The target in these notes is a DUF4248 domain-containing protein from Bacteroides, a genus of gut bacteria; the sequence shown may be one domain of it. The binder is a minibinder of 64 residues. Both chains are numbered sequentially from their first residue.

Target sequence: MKQTDYEWMLFGCHPVSDVAMAYCSCEHATSSTRAFRKLVKLYPRLYEALCRYGYTERTTTLVPLQIAAIIREWGMPGEAFLEGQKRFKEEKY

Starting binder sequence: SNARRRRRELLLANLNIGLDAMDEAHGDDTKEELLEIGKRIAKERGLSDDEIRMFLAFFAAQIQ

Structure prediction before any mutation:
């Protein structure tokens, strides 16, 4: 069953695999996690923020501000990616 | 409920303030300097003194 309510991401720490499954939707958590780790590196602002909050390739649990950085960059999973983009556009000139 | 909505709004505010503080900070800023940046932004966003104290505890737990 696909989850369509991702508000749980706003509360507490969560496994990278759970967050990866939310965004990448691969059939297996390990495939989603691998895809997620590759994907964050393509977004320099996001990757820098994750790393400043302690993210490494060995990270298995994401802290709230890491998750917030993801949501800011990509929006809530299953919702419009544009919600996060809109906030960035309002900050740009 | 209104209380649940207010708590969610404060949680989101804490997250946004923390992210904005990190964006404003220099790479060599200390934890104390980051906390001061976050405190200033929280005040600018209208958080009460109690809400600022809660934000700072939250923010301090996240940064090294």
């Amino acid at each position: 069953m696909k989850q369509t309510d991702y508000e749980w991401m706003l509360f507490g720490c969560h496994p990278v695999s759970d967050v990866a499954m939310a965004y990448c939707s691969c059939e297996h958590a390990t495939s989603s996690t691998r895809a997620f780790r590759k994907l964050v590196k393509l977004y320099p602002r996001l990757y820098e923020a994750l790393c400043r909050y302690g993210y490494t390739e060995r990270t298995t649990t994401l802290v709230p501000l890491q998750i917030a950085a993801i949501i800011r960059e990509w929006g809530m999973p299953g919702e419009a990616f544009l919600e996060g983009q809109k906030r960035f556009k309002e900050e740009k000139y | 409920s209104n209380a649940r909505r207010r708590r969610r709004e404060l949680l989101l505010a804490n997250l946004n303030i923390g992210l904005d503080a990190m964006d404003e900070a220099h790479g060599d800023d200390t934890k104390e300097e980051l906390l001061e940046i976050g405190k200033r932004i929280a005040k600018e966003r209208g958080l009460s003194d109690d809400e600022i104290r809660m934000f700072l505890a939250f923010f301090a737990a996240q940064i090294q």

The target's site is mostly helical. Its helices contribute E7, L10, R52, Y53, P64, L65, A68, A69, I71 and R72, and its loops add F11, M76 and E79. Much of this surface is greasy, with small alanines among larger side chains, but it also carries charge: E7 and E79 are acidic, R52 and R72 basic. A binder therefore has to bury hydrophobic side chains here while placing its charges with care.

The starting binder uses its helices 1 and 3. On helix 1, L11, L12, L15 and L19 form a greasy stripe against the target's L10, F11, L65, A68, A69 and R72. R8 pairs with the target's E7, D20 and D23 both pair with R72, and M22 lies against R52 and Y53, with its backbone hydrogen-bonded to R52. On helix 3, F58, F59 and Q62 cover P64 and L65, while I63 meets Y53. The structures and the binding effects described here are all computed, not measured, and any of them may be mistaken.

The first candidate carries the substitution G18N, on helix 1 of the binder. It is predicted to be harmful, so the starting design remains the parent. G18 has only slight contact with the target's Y53 and L65. Asparagine puts a larger, polar side chain at that spot, and the model no longer places it reliably. A likely reason is that there is little room for added bulk beside these two residues.

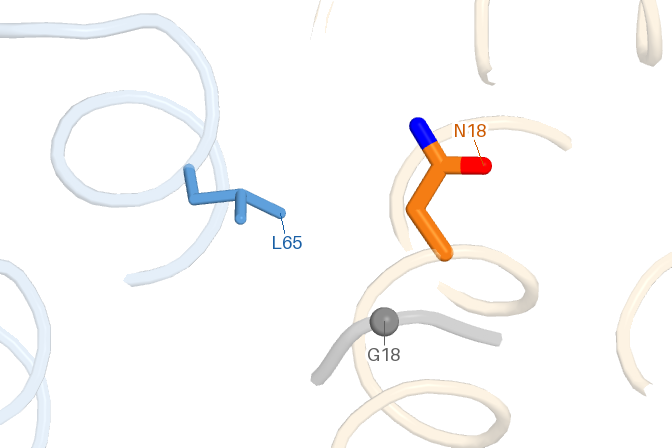
Close-up of G18N, with the old side chain in gray, the new one in orange and the target's L65 in blue. Here and below, any dashes link polar atoms that lie close in one sampled model; the text goes by what most predictions agree on, which may be fewer bonds.

Next comes L15D, in the middle of helix 1. This candidate is expected to be a weaker binder than the parent, which stays in place. In the parent, L15 rests on the target's A68. Aspartate is shorter and negatively charged, and its position in the model can't be trusted. The probable cost is that of putting a charge against a greasy surface.

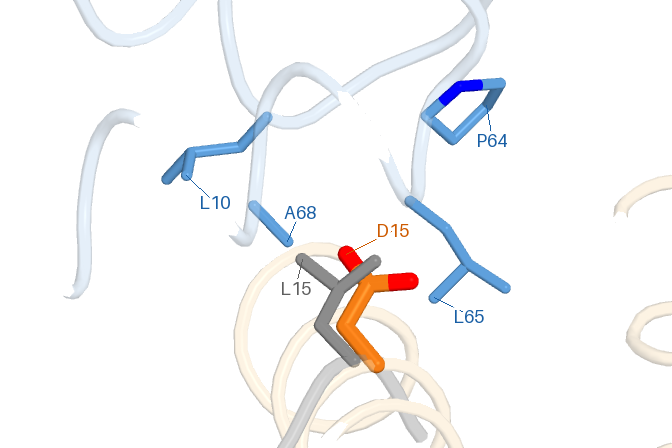
Close-up of L15D, with the target's L10, P64, L65 and A68 drawn.

On helix 3, the substitution is Q62L. The candidate is expected to be a much stronger binder, and it becomes the new parent. Q62 touches the target's P64 and L65, and its side chain hydrogen-bonds to the backbone of L65. L62 gives up that hydrogen bond but keeps both contacts, and leucine suits such greasy neighbors. That may not be the whole story, because the binder also shifts on the target. R7 now pairs with E7, L12 reaches M76 and L15 reaches I71, while L19 loses A69 and D20 loses its salt bridge with R72. The contacts can't separate the effect of the leucine itself from that of the shift.

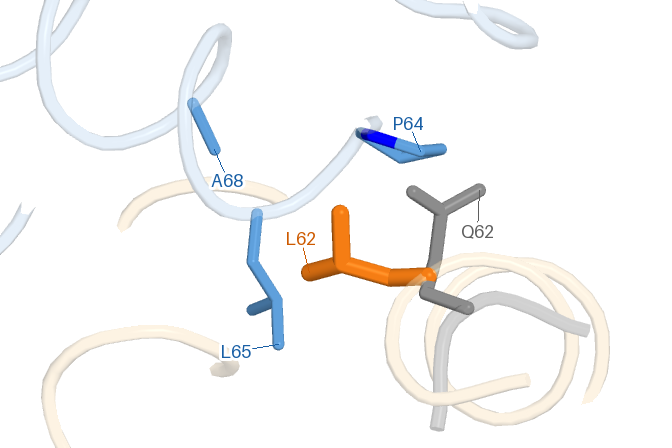
Close-up of Q62L, with the old binder laid onto the new pose and the target's P64, L65 and A68 drawn.

Back on helix 1, near its start, the substitution is R8L. It is predicted to be helpful, and this candidate takes over as the parent. In the shifted pose R8 has no lasting contact with the target, since R7 is the one that pairs with E7. L8 instead lies against the target's M76. The gain plausibly comes from swapping an idle charge for a hydrophobic contact.

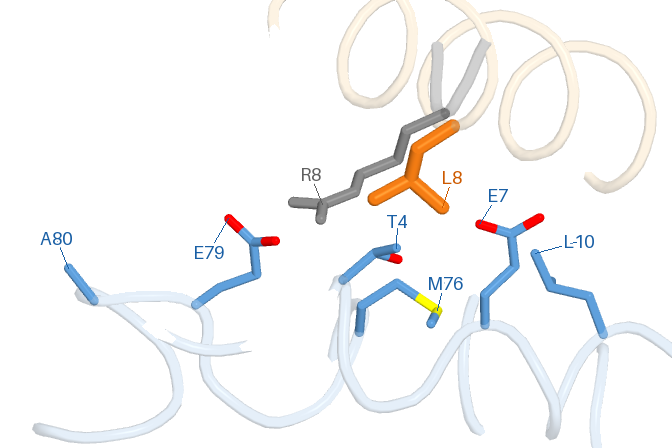
Close-up of R8L, with the target's T4, E7, L10, M76, E79 and A80 drawn.

The substitution L62Q puts the original glutamine back on helix 3, now alongside L8. It is predicted to be harmless, with binding about level with the parent's, and the parent is kept. Q62 touches P64 and L65 just as L62 does. Glutamine is polar but uncharged, which may be why this surface tolerates it. The result also adds to the doubt about how much of the earlier gain belongs to the leucine alone.

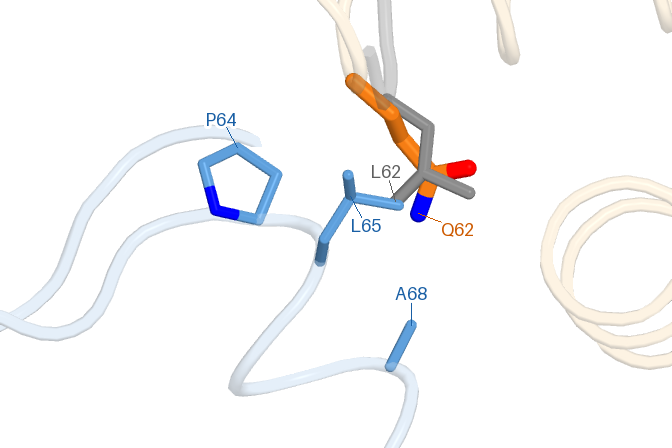
Close-up of L62Q, with the target's P64, L65 and A68 drawn.

L15I exchanges one greasy side chain for another of the same size but a different shape. Even so, the candidate is expected to be a weaker binder, and the parent stands. Both L15 and I15 touch the target's A68, I71 and R72, so the local contacts don't explain the drop. The differences lie on helix 3, where F58 loses F11 and I63 loses L65. The branching of isoleucine may disturb how the two helices sit together on the target, but that is only a guess.

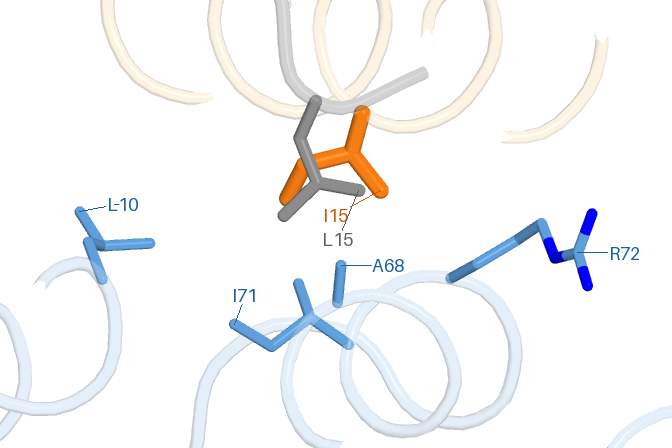
Close-up of L15I, with the target's L10, A68, I71 and R72 drawn.

The same exchange at position 8, L8I, is predicted to be harmless: the candidate comes out about equal to the parent, which is retained. L8 lies against the target's M76, whereas I8 rests on E7. Either greasy side chain seems to serve here, perhaps because this end of the helix is less tightly constrained.

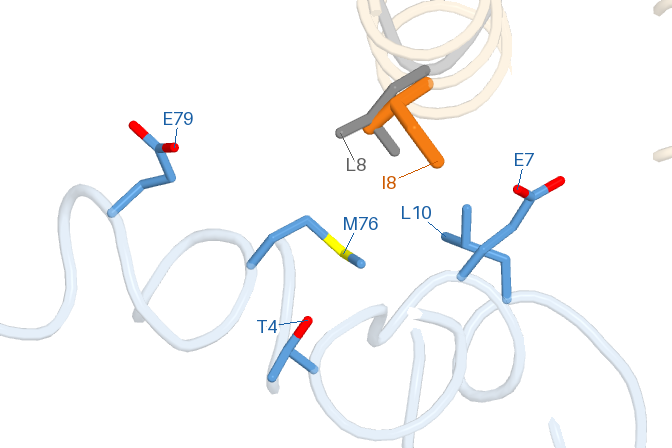
Close-up of L8I, with the target's T4, E7, L10, M76 and E79 drawn.

L12P places a proline within helix 1. The candidate is expected to be a much weaker binder, so the parent is unchanged. L12 covers the target's M76, and with P12 the model offers no dependable placement. Proline usually disrupts a helix when it falls in the middle of one, and that would disturb far more than a single contact.

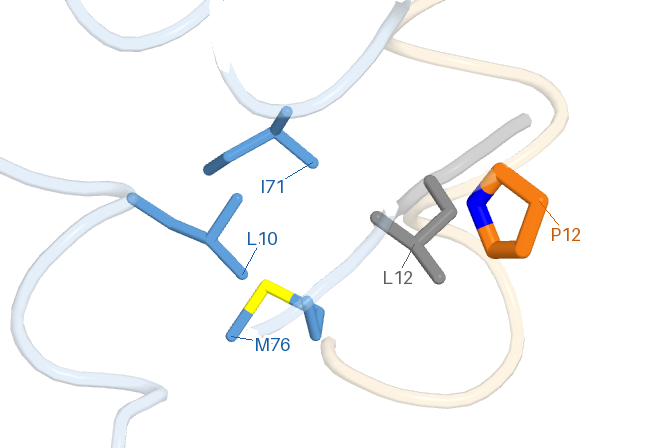
Close-up of L12P, with the variant laid onto the earlier design's pose and the target's L10, I71 and M76 drawn.

With R7F, an aromatic ring replaces the arginine beside position 8. This is predicted to be very harmful, and the parent holds. R7 forms a salt bridge with the target's E7. F7 finds no lasting contact of its own, and I63 on helix 3 loses L65 as well. Phenylalanine carries no charge to answer the acidic E7, which probably accounts for at least part of the loss.

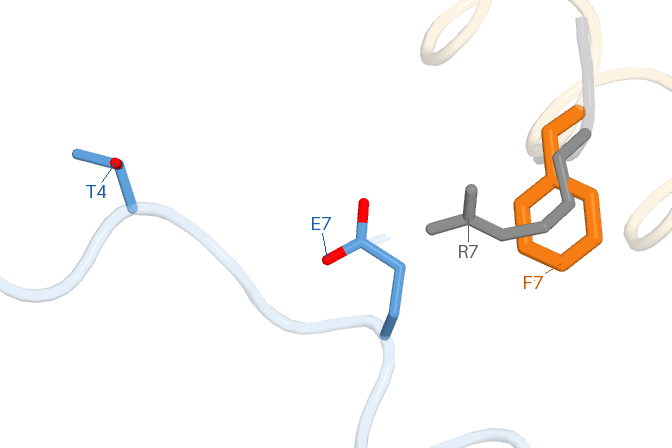
Close-up of R7F, with the target's T4 and E7 drawn.

L8Y is expected to be a weaker binder than the parent, which is kept. On paper, the new side chain gains a good deal. Y8 hydrogen-bonds to the target's D5 and to the backbone of Y6 and E7, and it touches both E7 and M76, where L8 touches only M76. Elsewhere, though, L11 loses F11 and I63 loses L65. One reading is that the bulkier tyrosine is accommodated at the expense of the greasy contacts, and extra hydrogen bonds don't make up for them.

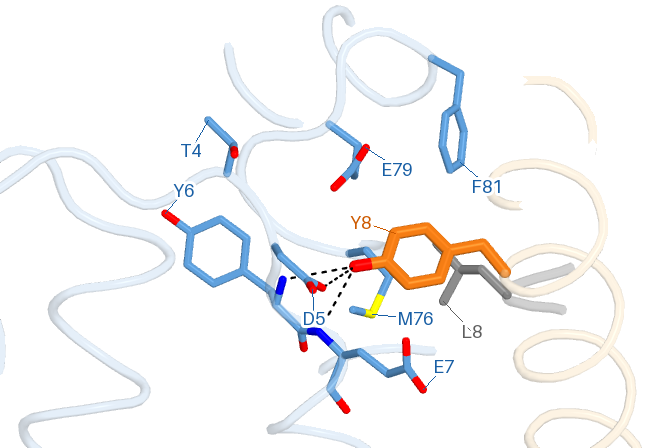
Close-up of L8Y, with the target's T4, D5, Y6, E7, M76, E79 and F81 drawn.

Toward the far end of helix 1, M22W brings in the largest natural side chain. The substitution is predicted to be very harmful, and the parent remains. M22 lies against the target's Y53 and L65, and W22 has no pose that can be relied on. Methionine is slim and flexible, while tryptophan is broad and rigid, so lack of space is the likeliest explanation.

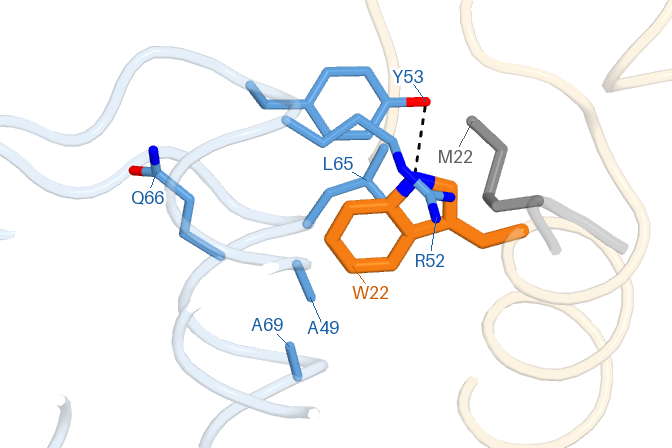
Close-up of M22W, with the target's A49, R52, Y53, L65, Q66 and A69 drawn.

F58H, on helix 3, trades a greasy ring for a polar one. The candidate is expected to be a far weaker binder, and the parent stays. F58 packs against the target's F11. H58 still touches F11, and its side chain adds a hydrogen bond to the backbone of L10. L19 also regains A69 and D20 regains its salt bridge with R72, but L62 loses L65. The polarity of histidine in a greasy setting is a plausible cause, though the contacts alone would not foretell so large a loss.

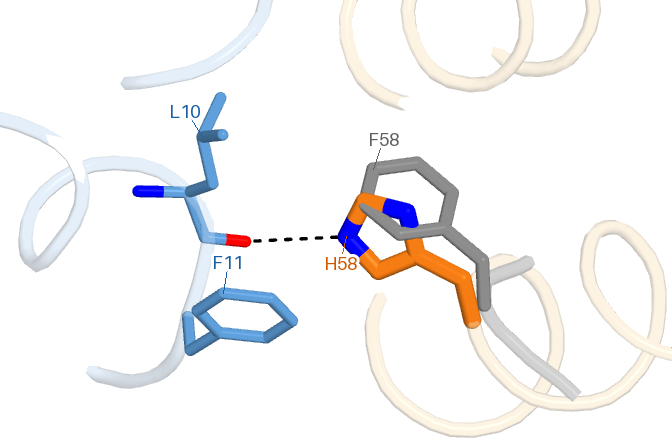
Close-up of F58H, with the target's L10 and F11 drawn.

L62R returns to position 62 with a long, positively charged side chain. It is predicted to be very harmful, and the parent is not replaced. L62 covers P64 and L65, while R62 can't be placed with confidence. Leucine and glutamine, both uncharged, do about equally well here, so the charge of arginine, its length or both are probably to blame.

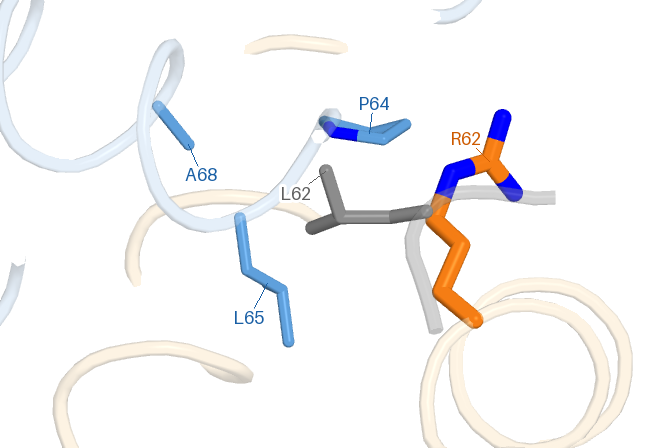
Close-up of L62R, with the target's P64, L65 and A68 drawn.

D23P removes an acidic side chain from helix 1 and puts a proline in its place. The candidate is expected to be a much weaker binder, leaving the parent as it was. D23 forms salt bridges with the target's R52 and R72, and P23 has no trustworthy pose. Proline can't make those salt bridges and may also disturb the helix; this substitution doesn't tell the two effects apart.

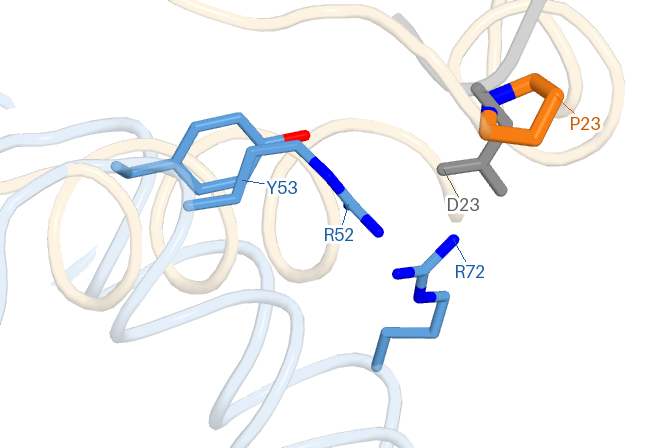
Close-up of D23P, with the variant laid onto the earlier design's pose and the target's R52, Y53 and R72 drawn.

L11F enlarges a greasy side chain in the stripe on helix 1. It is predicted to be very harmful, and the parent is kept. L11 touches the target's E7, L10 and F11. F11 of the binder still reaches L10 and gains I71, but loses the target's E7 and F11. On helix 3, F58 loses the target's F11 and I63 loses L65. The larger ring probably doesn't fit the space that leucine fills.

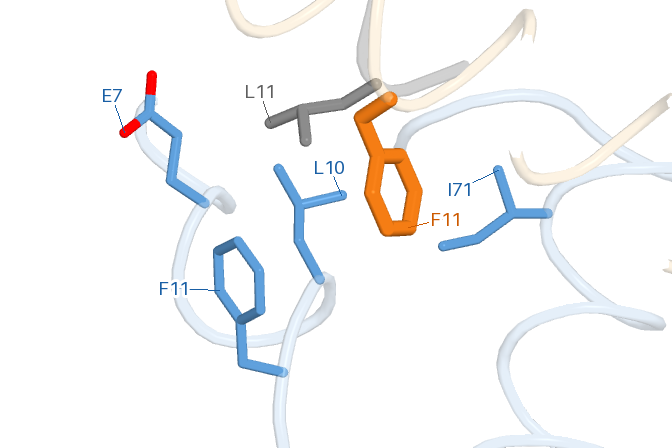
Close-up of L11F, with the target's E7, L10, F11 and I71 drawn.

L19F makes the same exchange two turns further along. This candidate, too, is expected to be a far weaker binder, and the parent is carried on. L19 touches the target's A68 and R72; F19 touches both and adds A69, while R7 gains packing against E7. In return, M22 loses Y53, D23 loses its salt bridge with R52, and I63 loses L65. The added bulk seems to win contact locally and cost it across the rest of the interface.

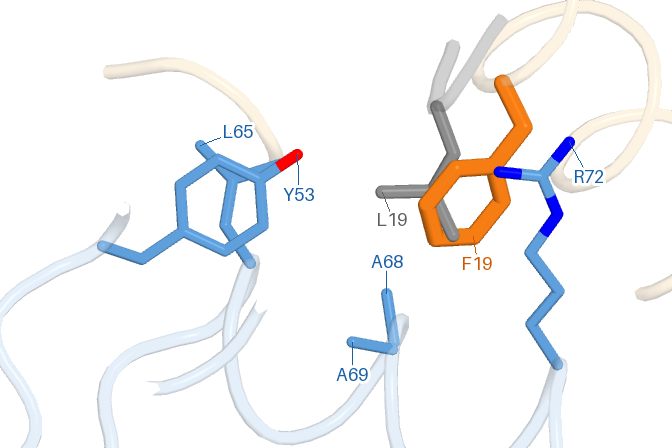
Close-up of L19F, with the target's Y53, L65, A68, A69 and R72 drawn.

The best design overall is thus the starting binder with R8L/Q62L, and it is predicted to bind far more strongly than the start. Its sequence is: SNARRRRLELLLANLNIGLDAMDEAHGDDTKEELLEIGKRIAKERGLSDDEIRMFLAFFAALIQ

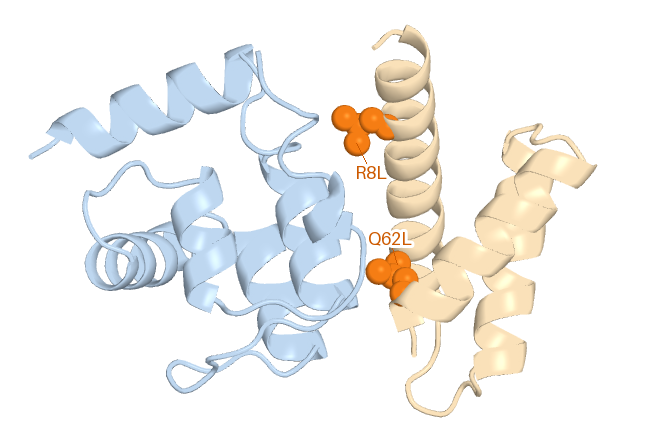
The whole final complex, with the target in pale blue, the binder in pale orange and the side chains that differ from the start shown as orange spheres.

What, then, does this target want from a binder? The predictions favor a leucine stripe on helix 1, at positions 11, 12, 15 and 19, set against L10, F11, A68, I71, M76 and the flank of R72. Size and shape matter in this stripe: phenylalanine is disfavored at 11 and 19, and even isoleucine at 15. Position 8 is more forgiving, since leucine and isoleucine come out level there, but tyrosine does worse despite its hydrogen bonds.

Charge belongs at the edges, opposite its partner. R7 answers E7, and D23 answers R52 and R72, although only a proline has been tried at 23, so the value of its charge is not isolated. Position 22 favors a slim methionine over tryptophan, and position 18 favors glycine over asparagine.

On helix 3, F58 is preferred to histidine beside F11. Position 62, over P64 and L65, accepts leucine or glutamine but not arginine, and the large gain first seen there came with a shift of the whole binder. The things to avoid are charge on the greasy surface, proline within helix 1, and bulk that wins a contact in one place while loosening others elsewhere.